# Side-chain replacements in a nanobody designed against Imm1

The starting design is a 122-residue nanobody modelled against the immunity protein Imm1 from Amycolatopsis, with all three binding loops (CDRs) on a largely acidic and aromatic surface.

Target sequence: MLNAELFIDAAHEHRLRLLAERVVEQLRVAGFAVPATATEAGGVEVEVKKMRYAPGVFLHWYVHPSWIRQVVGHTIAGESDHPDTLRFGAVEAAMEEALVKVVQALGFTAHHHEYPDWSGWEVRDPAEEQETP

Starting design: QVQLQESGGGLVQAGGSLRLSCAASGNTFNIKVMGWYRQAPGKERELVAGITSQFKTRYADSVKGRFTISRDNAKNTVYLQMNSLKPEDTAVYYCAVSKGFGGPKYDENSYWGQGTQVTVSS

Computed backbone of the complex, before any changes:
């Protein structure tokens, strides 16, 4: 199989990037932080994935890295039930749920994907799913 | 542009333990997912364990309770502690990393090591 067959075509990728831009704009208006690098600043990442297997616009929410420093010692020690680790997980789950509800309220649809080594929320714009004859 | 160096493989008796290490070098900014995959002869490469930059872990069912993944973000290094090894754990173990969410197998910004042999004899 050729490498070109591993990715969606350029027109499809362009549509996804335009969708991602609209999602970012709407989330910022709704009050979410959408920084350039959410893994360093905390907040929302809107990621375009272009692999033909699982293309789309995906949402992720990241706690601020200062929280990671609070739990890293427990992770190394295998203490996943430590109160700080549980609190971090609970905040992360609550923020992800809120993010999904907000994008739905903004008029997008949200679709959960589950694979062996990852999971995530895809966002689609139902207005863009119309076909042109 | 990310280079991965695995170490710690080898031959071990059933019931024994090994610790695999993998150091990432080069352009290591924003490595989101690190993980271990394995491939036995004639089989497809399968996930063994993965860990995110926020220390969320995933394990294959066949290794849960026996293997522990960890990472050191300051050293860009991922580890796999393998306890209670069985002959069926015999495989080439590959380190992999991803700069995108979704893990190394499904992300276009992924990098793979050359693999290290683990052989578990009875």
């Amino acid at each position: 199989m050729l490498n070109a067959e591993l990715f969606i075509d350029a027109a499809h990728e362009h549509r996804l990037r335009l969708l991602a831009e609209r999602v970012v704009e709407q989330l910022r208006v709704a009050g979410f932080a959408v920084p350039a690098t959410a893994t360093e600043a905390g907040g929302v990442e809107v990621e375009v994935k272009k692999m033909r297997y699982a293309p789309g616009v995906f949402l992720h929410w990241y706690v601020h890295p200062s929280w990671i420093r609070q739990v890293v010692g427990h992770t190394i020690a295998g203490e996943s039930d430590h109160p700080d680790t549980l609190r971090f997980g609970a905040v992360e789950a609550a923020m992800e749920e809120a993010l999904v509800k907000v994008v739905q309220a903004l008029g997008f649809t949200a679709h959960h994907h589950e694979y062996p080594d990852w999971s995530g929320w895809e966002v689609r714009d139902p207005a863009e799913e119309q076909e042109t004859p | 542009q990310v280079q991965l160096q695995e170490s710690g493989g080898g031959l071990v008796q059933a019931g024994g333990s090994l610790r695999l290490s993998c150091a990432a070098s080069g352009n290591t900014f924003n490595i989101k997912v690190m993980g271990w995959y394995r491939q036995a002869p004639g089989k497809e490469r399968e996930l063994v364990a993965g860990i995110t930059s926020q220390f969320k872990t995933r394990y294959a069912d066949s290794v849960k309770g026996r293997f522990t993944i960890s990472r050191d973000n300051a050293k860009n290094t991922v580890y796999l502690q393998m306890n209670s090894l069985k002959p069926e754990d015999t495989a080439v173990y590959y380190c992999a990393v991803s700069k995108g969410f979704g893990g190394p197998k499904y992300d276009e910004n992924s990098y793979w090591g050359q693999g290290t042999q683990v052989t578990v004899s009875s």

Residues are numbered sequentially along each chain, without an antibody numbering scheme. CDR1 lies against target Thr39, Glu40 and Glu45, and CDR2 reaches from the helix bearing target Ile68 to target Glu92 and Glu114. CDR3 covers target Glu47, Lys49 and Trp118. All structures, and all judgments of whether binding rises, falls or holds, are computed rather than measured.

1. The first variant changes glutamine 54 to asparagine in CDR2 and phenylalanine 101 to glycine in CDR3. The glutamine touches target Tyr62, Val63 and Ile68, while the phenylalanine rests on target His60, Trp118 and Ser119. Placed in the starting design, the pair shifts predicted binding favorably. Asn54 hydrogen-bonds to target Glu92 and the backbone of Trp61 and Val63, and Gly101 keeps a backbone bond to target Glu47. This comparison cannot divide the credit. The variant becomes the template, the best design so far, on which further replacements are made.

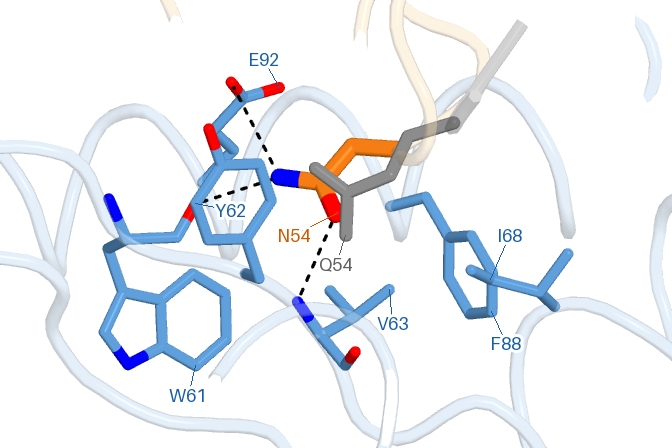
Glutamine 54 to asparagine near target Trp61, Val63 and Glu92, with the old side chain gray, the new one orange and target residues blue. Each close-up shows one of several predicted models, with close polar atoms joined by dashes; some don't hold up in repeat predictions, and the text doesn't count them.

2. In CDR1, asparagine 30 to serine accompanies lysine 32 to arginine. Asn30 hydrogen-bonds to target Thr39, and Lys32 forms a salt bridge with target Glu45. The short version: likely much worse binding. No reliable pose emerges, so contacts cannot explain the loss, and the template stands.

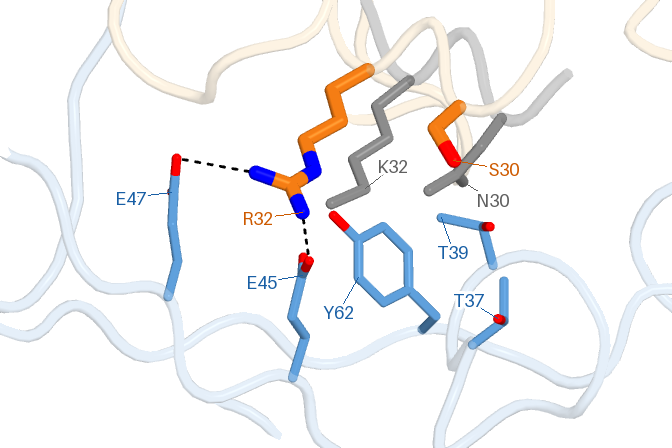
Lysine 32 to arginine and asparagine 30 to serine near target Thr39, Glu45 and Tyr62.

3. Lysine 32 to arginine is made alone, where the lysine lies against target Thr39 and Tyr62 and pairs with Glu45. Introducing it sharply decreases predicted affinity. The binder again has no dependable placement, and the replacement is dropped. Since the charge is conserved, arginine's bulkier, flat end group may be the difficulty.

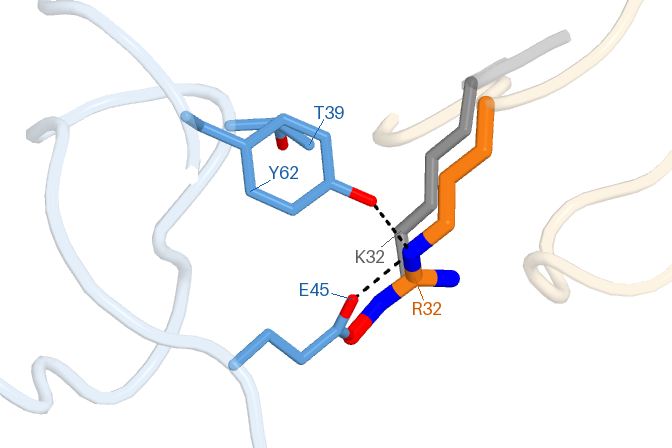
Lysine 32 to arginine beside target Thr39, Glu45 and Tyr62.

4. This variant combines asparagine 30 to tyrosine, serine 53 to threonine and glycine 100 to aspartate. Asn30 bonds to target Thr39, Ser53 in CDR2 grazes target Thr39, Tyr62 and Ile68, and Gly100 in CDR3 just reaches target Glu47. Engineered into the template, the set greatly loosens modelled binding and is discarded. Asp100 might repel target Glu47, but the pose is uncertain and no replacement is isolated.

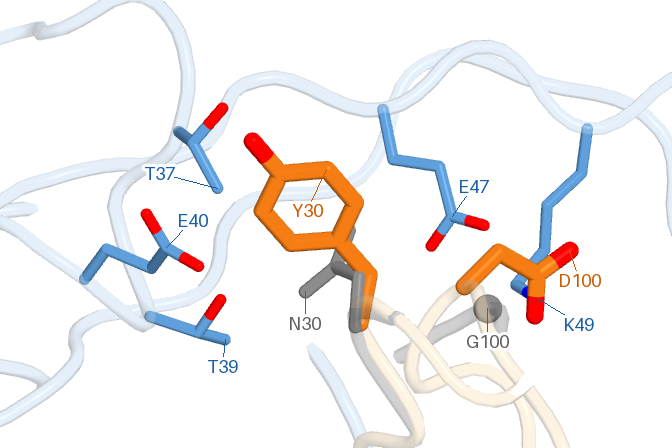
Asparagine 30 to tyrosine and glycine 100 to aspartate, laid onto the template's pose near target Thr39 and Glu47.

5. Phenylalanine 29 to glutamate replaces a CDR1 ring that rests on target Glu40. Placed in the template, it leaves predicted binding about where it was. Glu29 sits near the like charge of target Glu40, a cost perhaps offset by a new salt bridge from binder Lys56 to target Glu96. The template keeps Phe29.

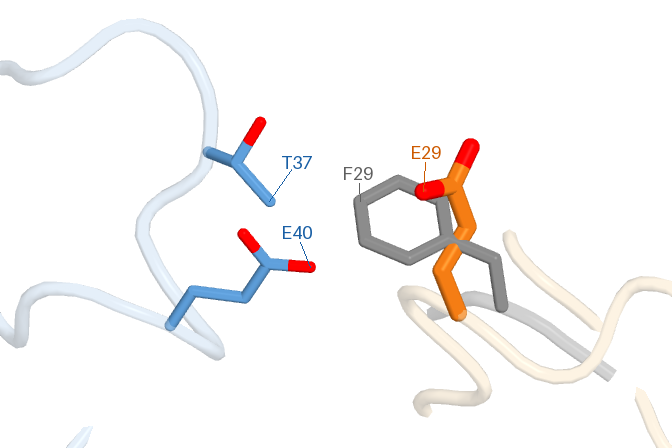
Phenylalanine 29 to glutamate beside target Thr37 and Glu40.

6. Tyrosine 106 to aspartate replaces a CDR3 ring lying against target Tyr53, Tyr115, Asp117 and Trp118. In brief, worse binding is expected. Asp106 hydrogen-bonds to target Tyr53 but brings negative charge close to target Asp117, and repulsion probably outweighs the new bond. Tyr106 stays.

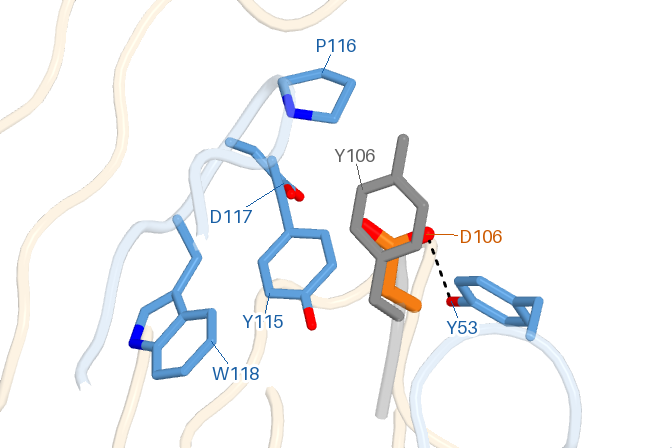
Tyrosine 106 to aspartate near target Tyr53, Asp117 and Trp118.

7. Lysine is tried in CDR2, as arginine 58 to lysine. The arginine pairs with target Glu114 and bonds to the backbone of target Tyr115 and Pro116. Introducing the replacement increases computed affinity. Lys58 keeps the links to target Glu114 and Tyr115, while binder Lys56 gains salt bridges to target Glu92 and Glu96. The slimmer side chain may let the loop settle against these acids. Lys58 enters the template.

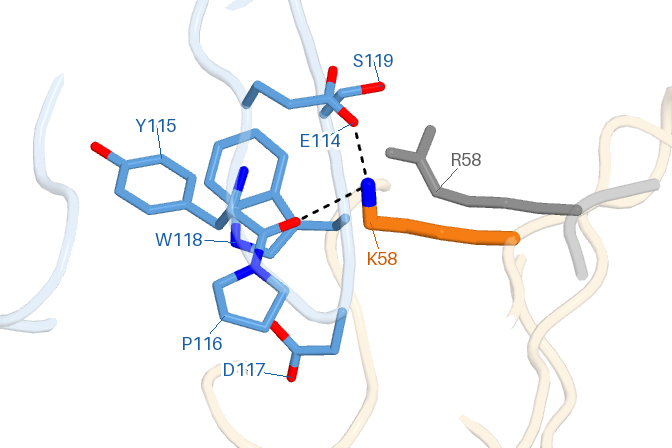
Arginine 58 to lysine beside target Glu114, Tyr115 and Pro116.

8. Phenylalanine 29 to isoleucine joins glycine 102 to proline and glycine 103 to proline. Phe29 rests on target Thr37 and Glu40, and both CDR3 glycines skim the surface around target Trp118. Built into the template, the three loosen predicted binding severely and are not kept. No trustworthy pose results. Consecutive prolines may distort the loop, although their effect is not isolated.

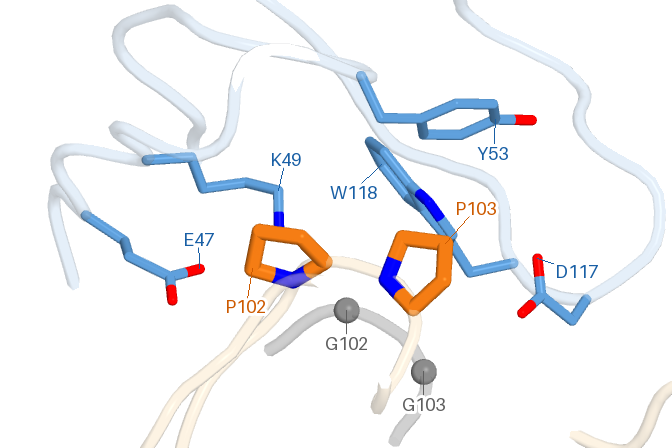
Glycines 102 and 103 to proline, laid onto the template's pose near target Lys49, Asp117 and Trp118.

9. The replacements are asparagine 30 to serine, serine 53 to tryptophan and phenylalanine 55 to leucine. Asn30 bonds to target Thr39, Ser53 makes only glancing contact, and Phe55 covers target Ile68, Val71, Val72, Thr75 and Phe88. Together they shift modelled binding favorably. Ser30 keeps the hydrogen bond, Trp53 lies against target Thr39, Tyr62 and Ile68, and Leu55 retains only target Phe88. The large indole plausibly fills space that serine left open, though no single replacement can be credited. All three are carried forward.

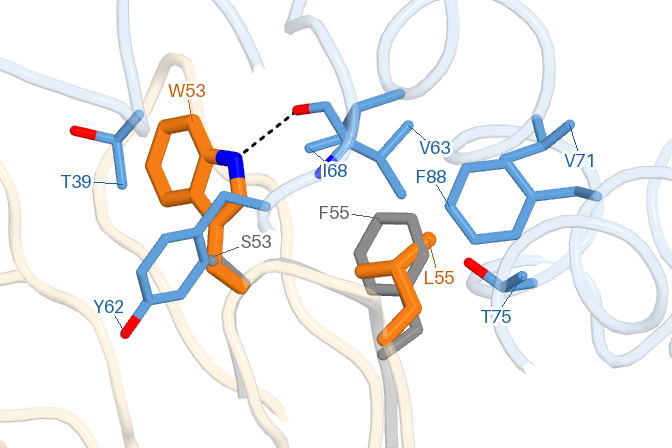
Phenylalanine 55 to leucine and serine 53 to tryptophan near target Tyr62, Ile68 and Phe88.

10. Glycine 101 to alanine is paired with aspartate 107 to asparagine. Gly101 bonds through its backbone to target Glu47, and Asp107 sits near that same acid. The short prediction: likely worse binding. Ala101 adds a backbone bond to target Trp118, and Asn107 removes the like-charge pairing while making little contact. These apparently helpful changes do not explain the loss. The template is unchanged.

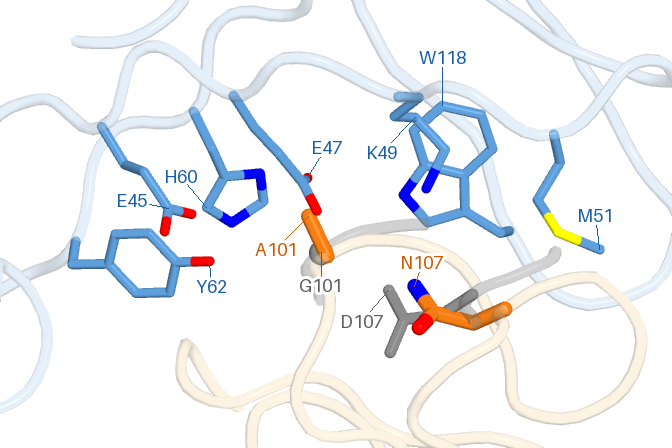
Glycine 101 to alanine and aspartate 107 to asparagine near target Glu47, Lys49 and Trp118.

11. Asparagine 54 to glutamine restores the starting residue where Asn54 bonds to target Glu92 and the backbone of Trp61 and Val63. Introducing it decreases predicted affinity. Gln54 keeps the backbone bonds but loses the one to target Glu92, suggesting that the shorter amide fits this site better. Asn54 is retained.

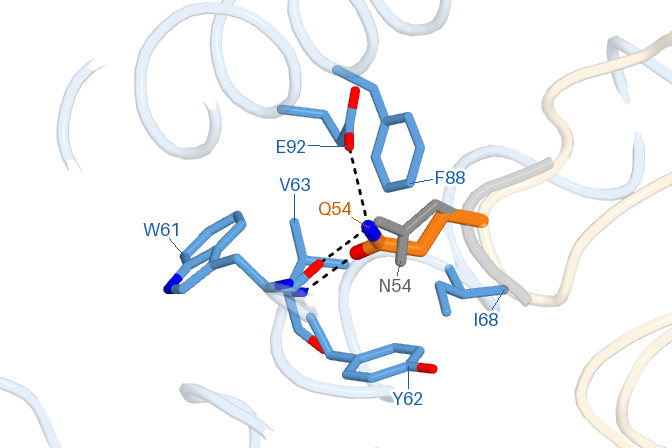
Asparagine 54 to glutamine beside target Trp61, Val63 and Glu92.

12. Lysine 32 to glutamate comes with glycine 102 to proline. Lys32 pairs with target Glu45, and Gly102 brushes target Glu47, Lys49 and Trp118. Engineered into the template, the pair roughly preserves computed binding. Glu32 hydrogen-bonds to target His60 and Tyr62, and Pro102 meets target Tyr53, Ala54 and Tyr115. The binder appears to shift, with new contacts perhaps compensating for the lost salt bridge. Neither replacement is adopted.

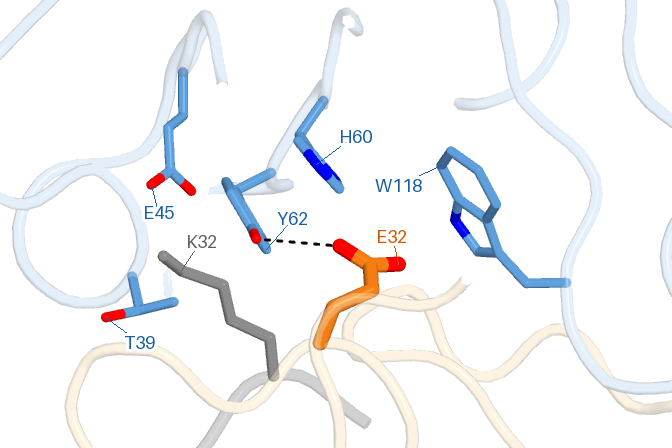
Lysine 32 to glutamate near target Glu45, His60 and Tyr62.

13. Glycine 100 to histidine is combined with tyrosine 106 to phenylalanine. Gly100 scarcely meets target Glu47, while Tyr106 rests on target Tyr53 and Asp117. Placed in the template, they cause a large unfavorable shift in predicted binding and are set aside. The pose is unresolved. Crowding at position 100 would also fit variant 4, but neither variant tests it alone.

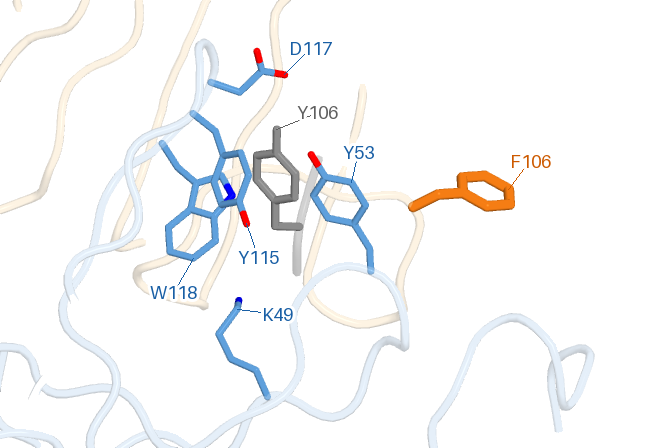
Tyrosine 106 to phenylalanine, laid onto the template's pose near target Tyr53 and Asp117.

14. Glycine 101 to phenylalanine returns the original ring to a position whose backbone bonds to target Glu47. In short, binding is expected to be worse. Phe101 keeps that bond and touches target His60 and Trp118, but binder Glu108 loses its packing against target Lys50. Glycine may allow a loop shape that matters more than the ring's contacts, and it stays.

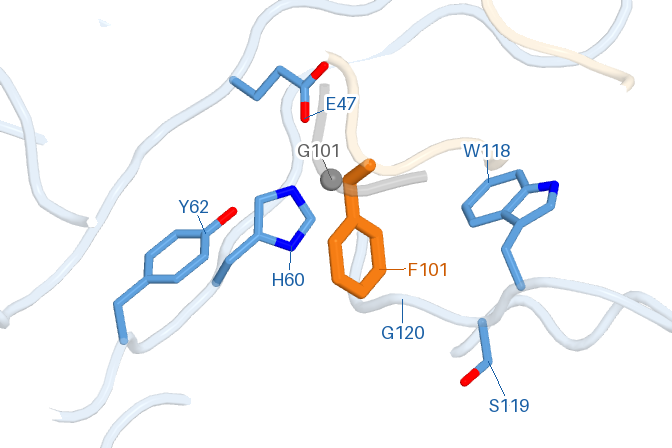
Glycine 101 to phenylalanine near target Glu47, His60 and Trp118.

15. Serine 30 to leucine and lysine 32 to alanine replace the CDR1 residues that bond to target Thr39 and Glu45, respectively. Introducing both greatly decreases modelled affinity. No convincing placement is found, possibly because neither new side chain can make polar bonds to anchor the loop. The template stands.

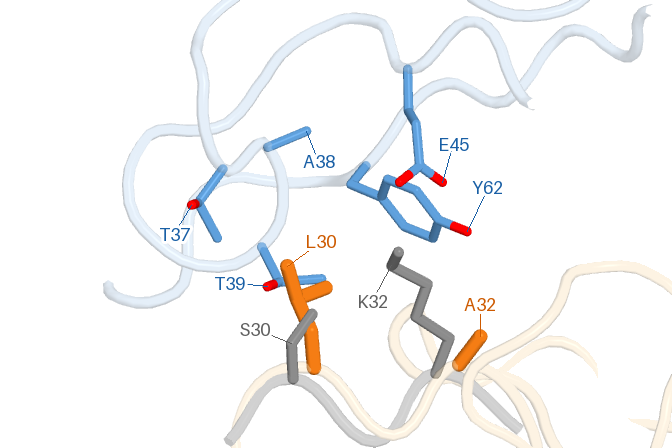
Serine 30 to leucine and lysine 32 to alanine, laid onto the template's pose near target Thr39 and Glu45.

16. Tyrosine 106 to glycine removes the ring lying on target Tyr53 and Asp117. Built into the template, it approximately preserves predicted binding. Gly106 makes little contact, while binder Tyr37 and the backbone of binder Lys105 gain contacts with target Asp117. The ring thus seems dispensable, which supports charge as the problem in variant 6. The template keeps Tyr106.

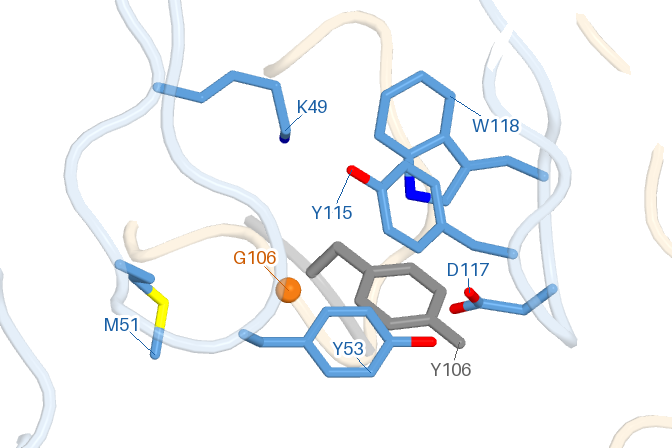
Tyrosine 106 to glycine near target Met51, Tyr53 and Asp117.

17. Lysine 32 to asparagine accompanies glycine 102 to glutamate. Lys32 contacts target Thr39, Glu45 and Tyr62, and Gly102 lightly touches target Glu47, Lys49 and Trp118. Placed in the template, the pair shifts computed binding unfavorably and is not kept. Asn32 hydrogen-bonds to target Tyr62, and Glu102 forms a salt bridge with target Lys49. These gains may not repay the lost pairing with target Glu45.

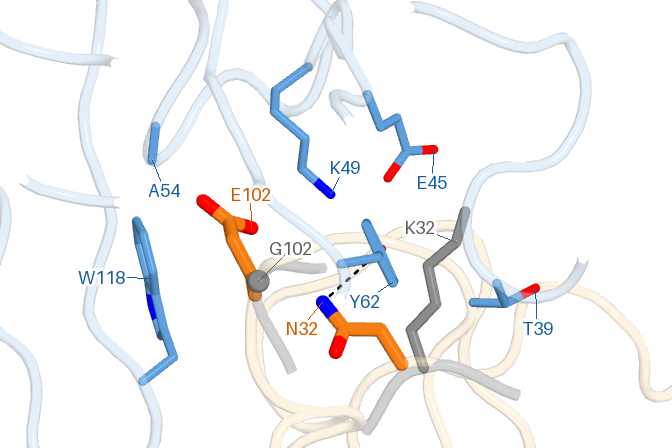
Glycine 102 to glutamate and lysine 32 to asparagine near target Glu45, Lys49 and Tyr62.

The best design overall is variant 9, which has a confidently modelled interface and is predicted to bind far better than the start. It carries Ser30, Trp53, Asn54, Leu55, Lys58 and Gly101.

Final design: QVQLQESGGGLVQAGGSLRLSCAASGNTFSIKVMGWYRQAPGKERELVAGITWNLKTKYADSVKGRFTISRDNAKNTVYLQMNSLKPEDTAVYYCAVSKGGGGPKYDENSYWGQGTQVTVSS

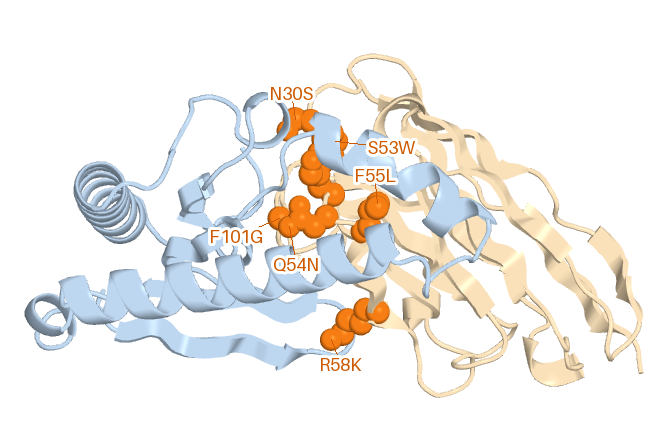
The final complex, with the target pale blue, the binder pale orange and side chains that differ from the start as orange spheres.

Against this target, the predictions favor a CDR2 with a short amide at 54, facing target Glu92 and the backbone of Trp61 and Val63, and lysines at 56 and 58, facing target Glu92, Glu96 and Glu114. They also favor a large aromatic at 53 against target Tyr62 and Ile68, although it is tested only together with binder Ser30 and Leu55. In CDR1 they favor a small hydrogen-bonding residue at 30 for target Thr39 and lysine at 32 for target Glu45. In CDR3 they favor glycine at 101, with its backbone bonded to target Glu47, while the rings at binder positions 29 and 106 appear optional.

The predictions disfavor arginine at 32, glutamine at 54, phenylalanine at 101 and aspartate at 106. On weaker evidence from combined replacements, they also disfavor larger residues at 100, consecutive prolines at 102 and 103, and nonpolar side chains at both 30 and 32.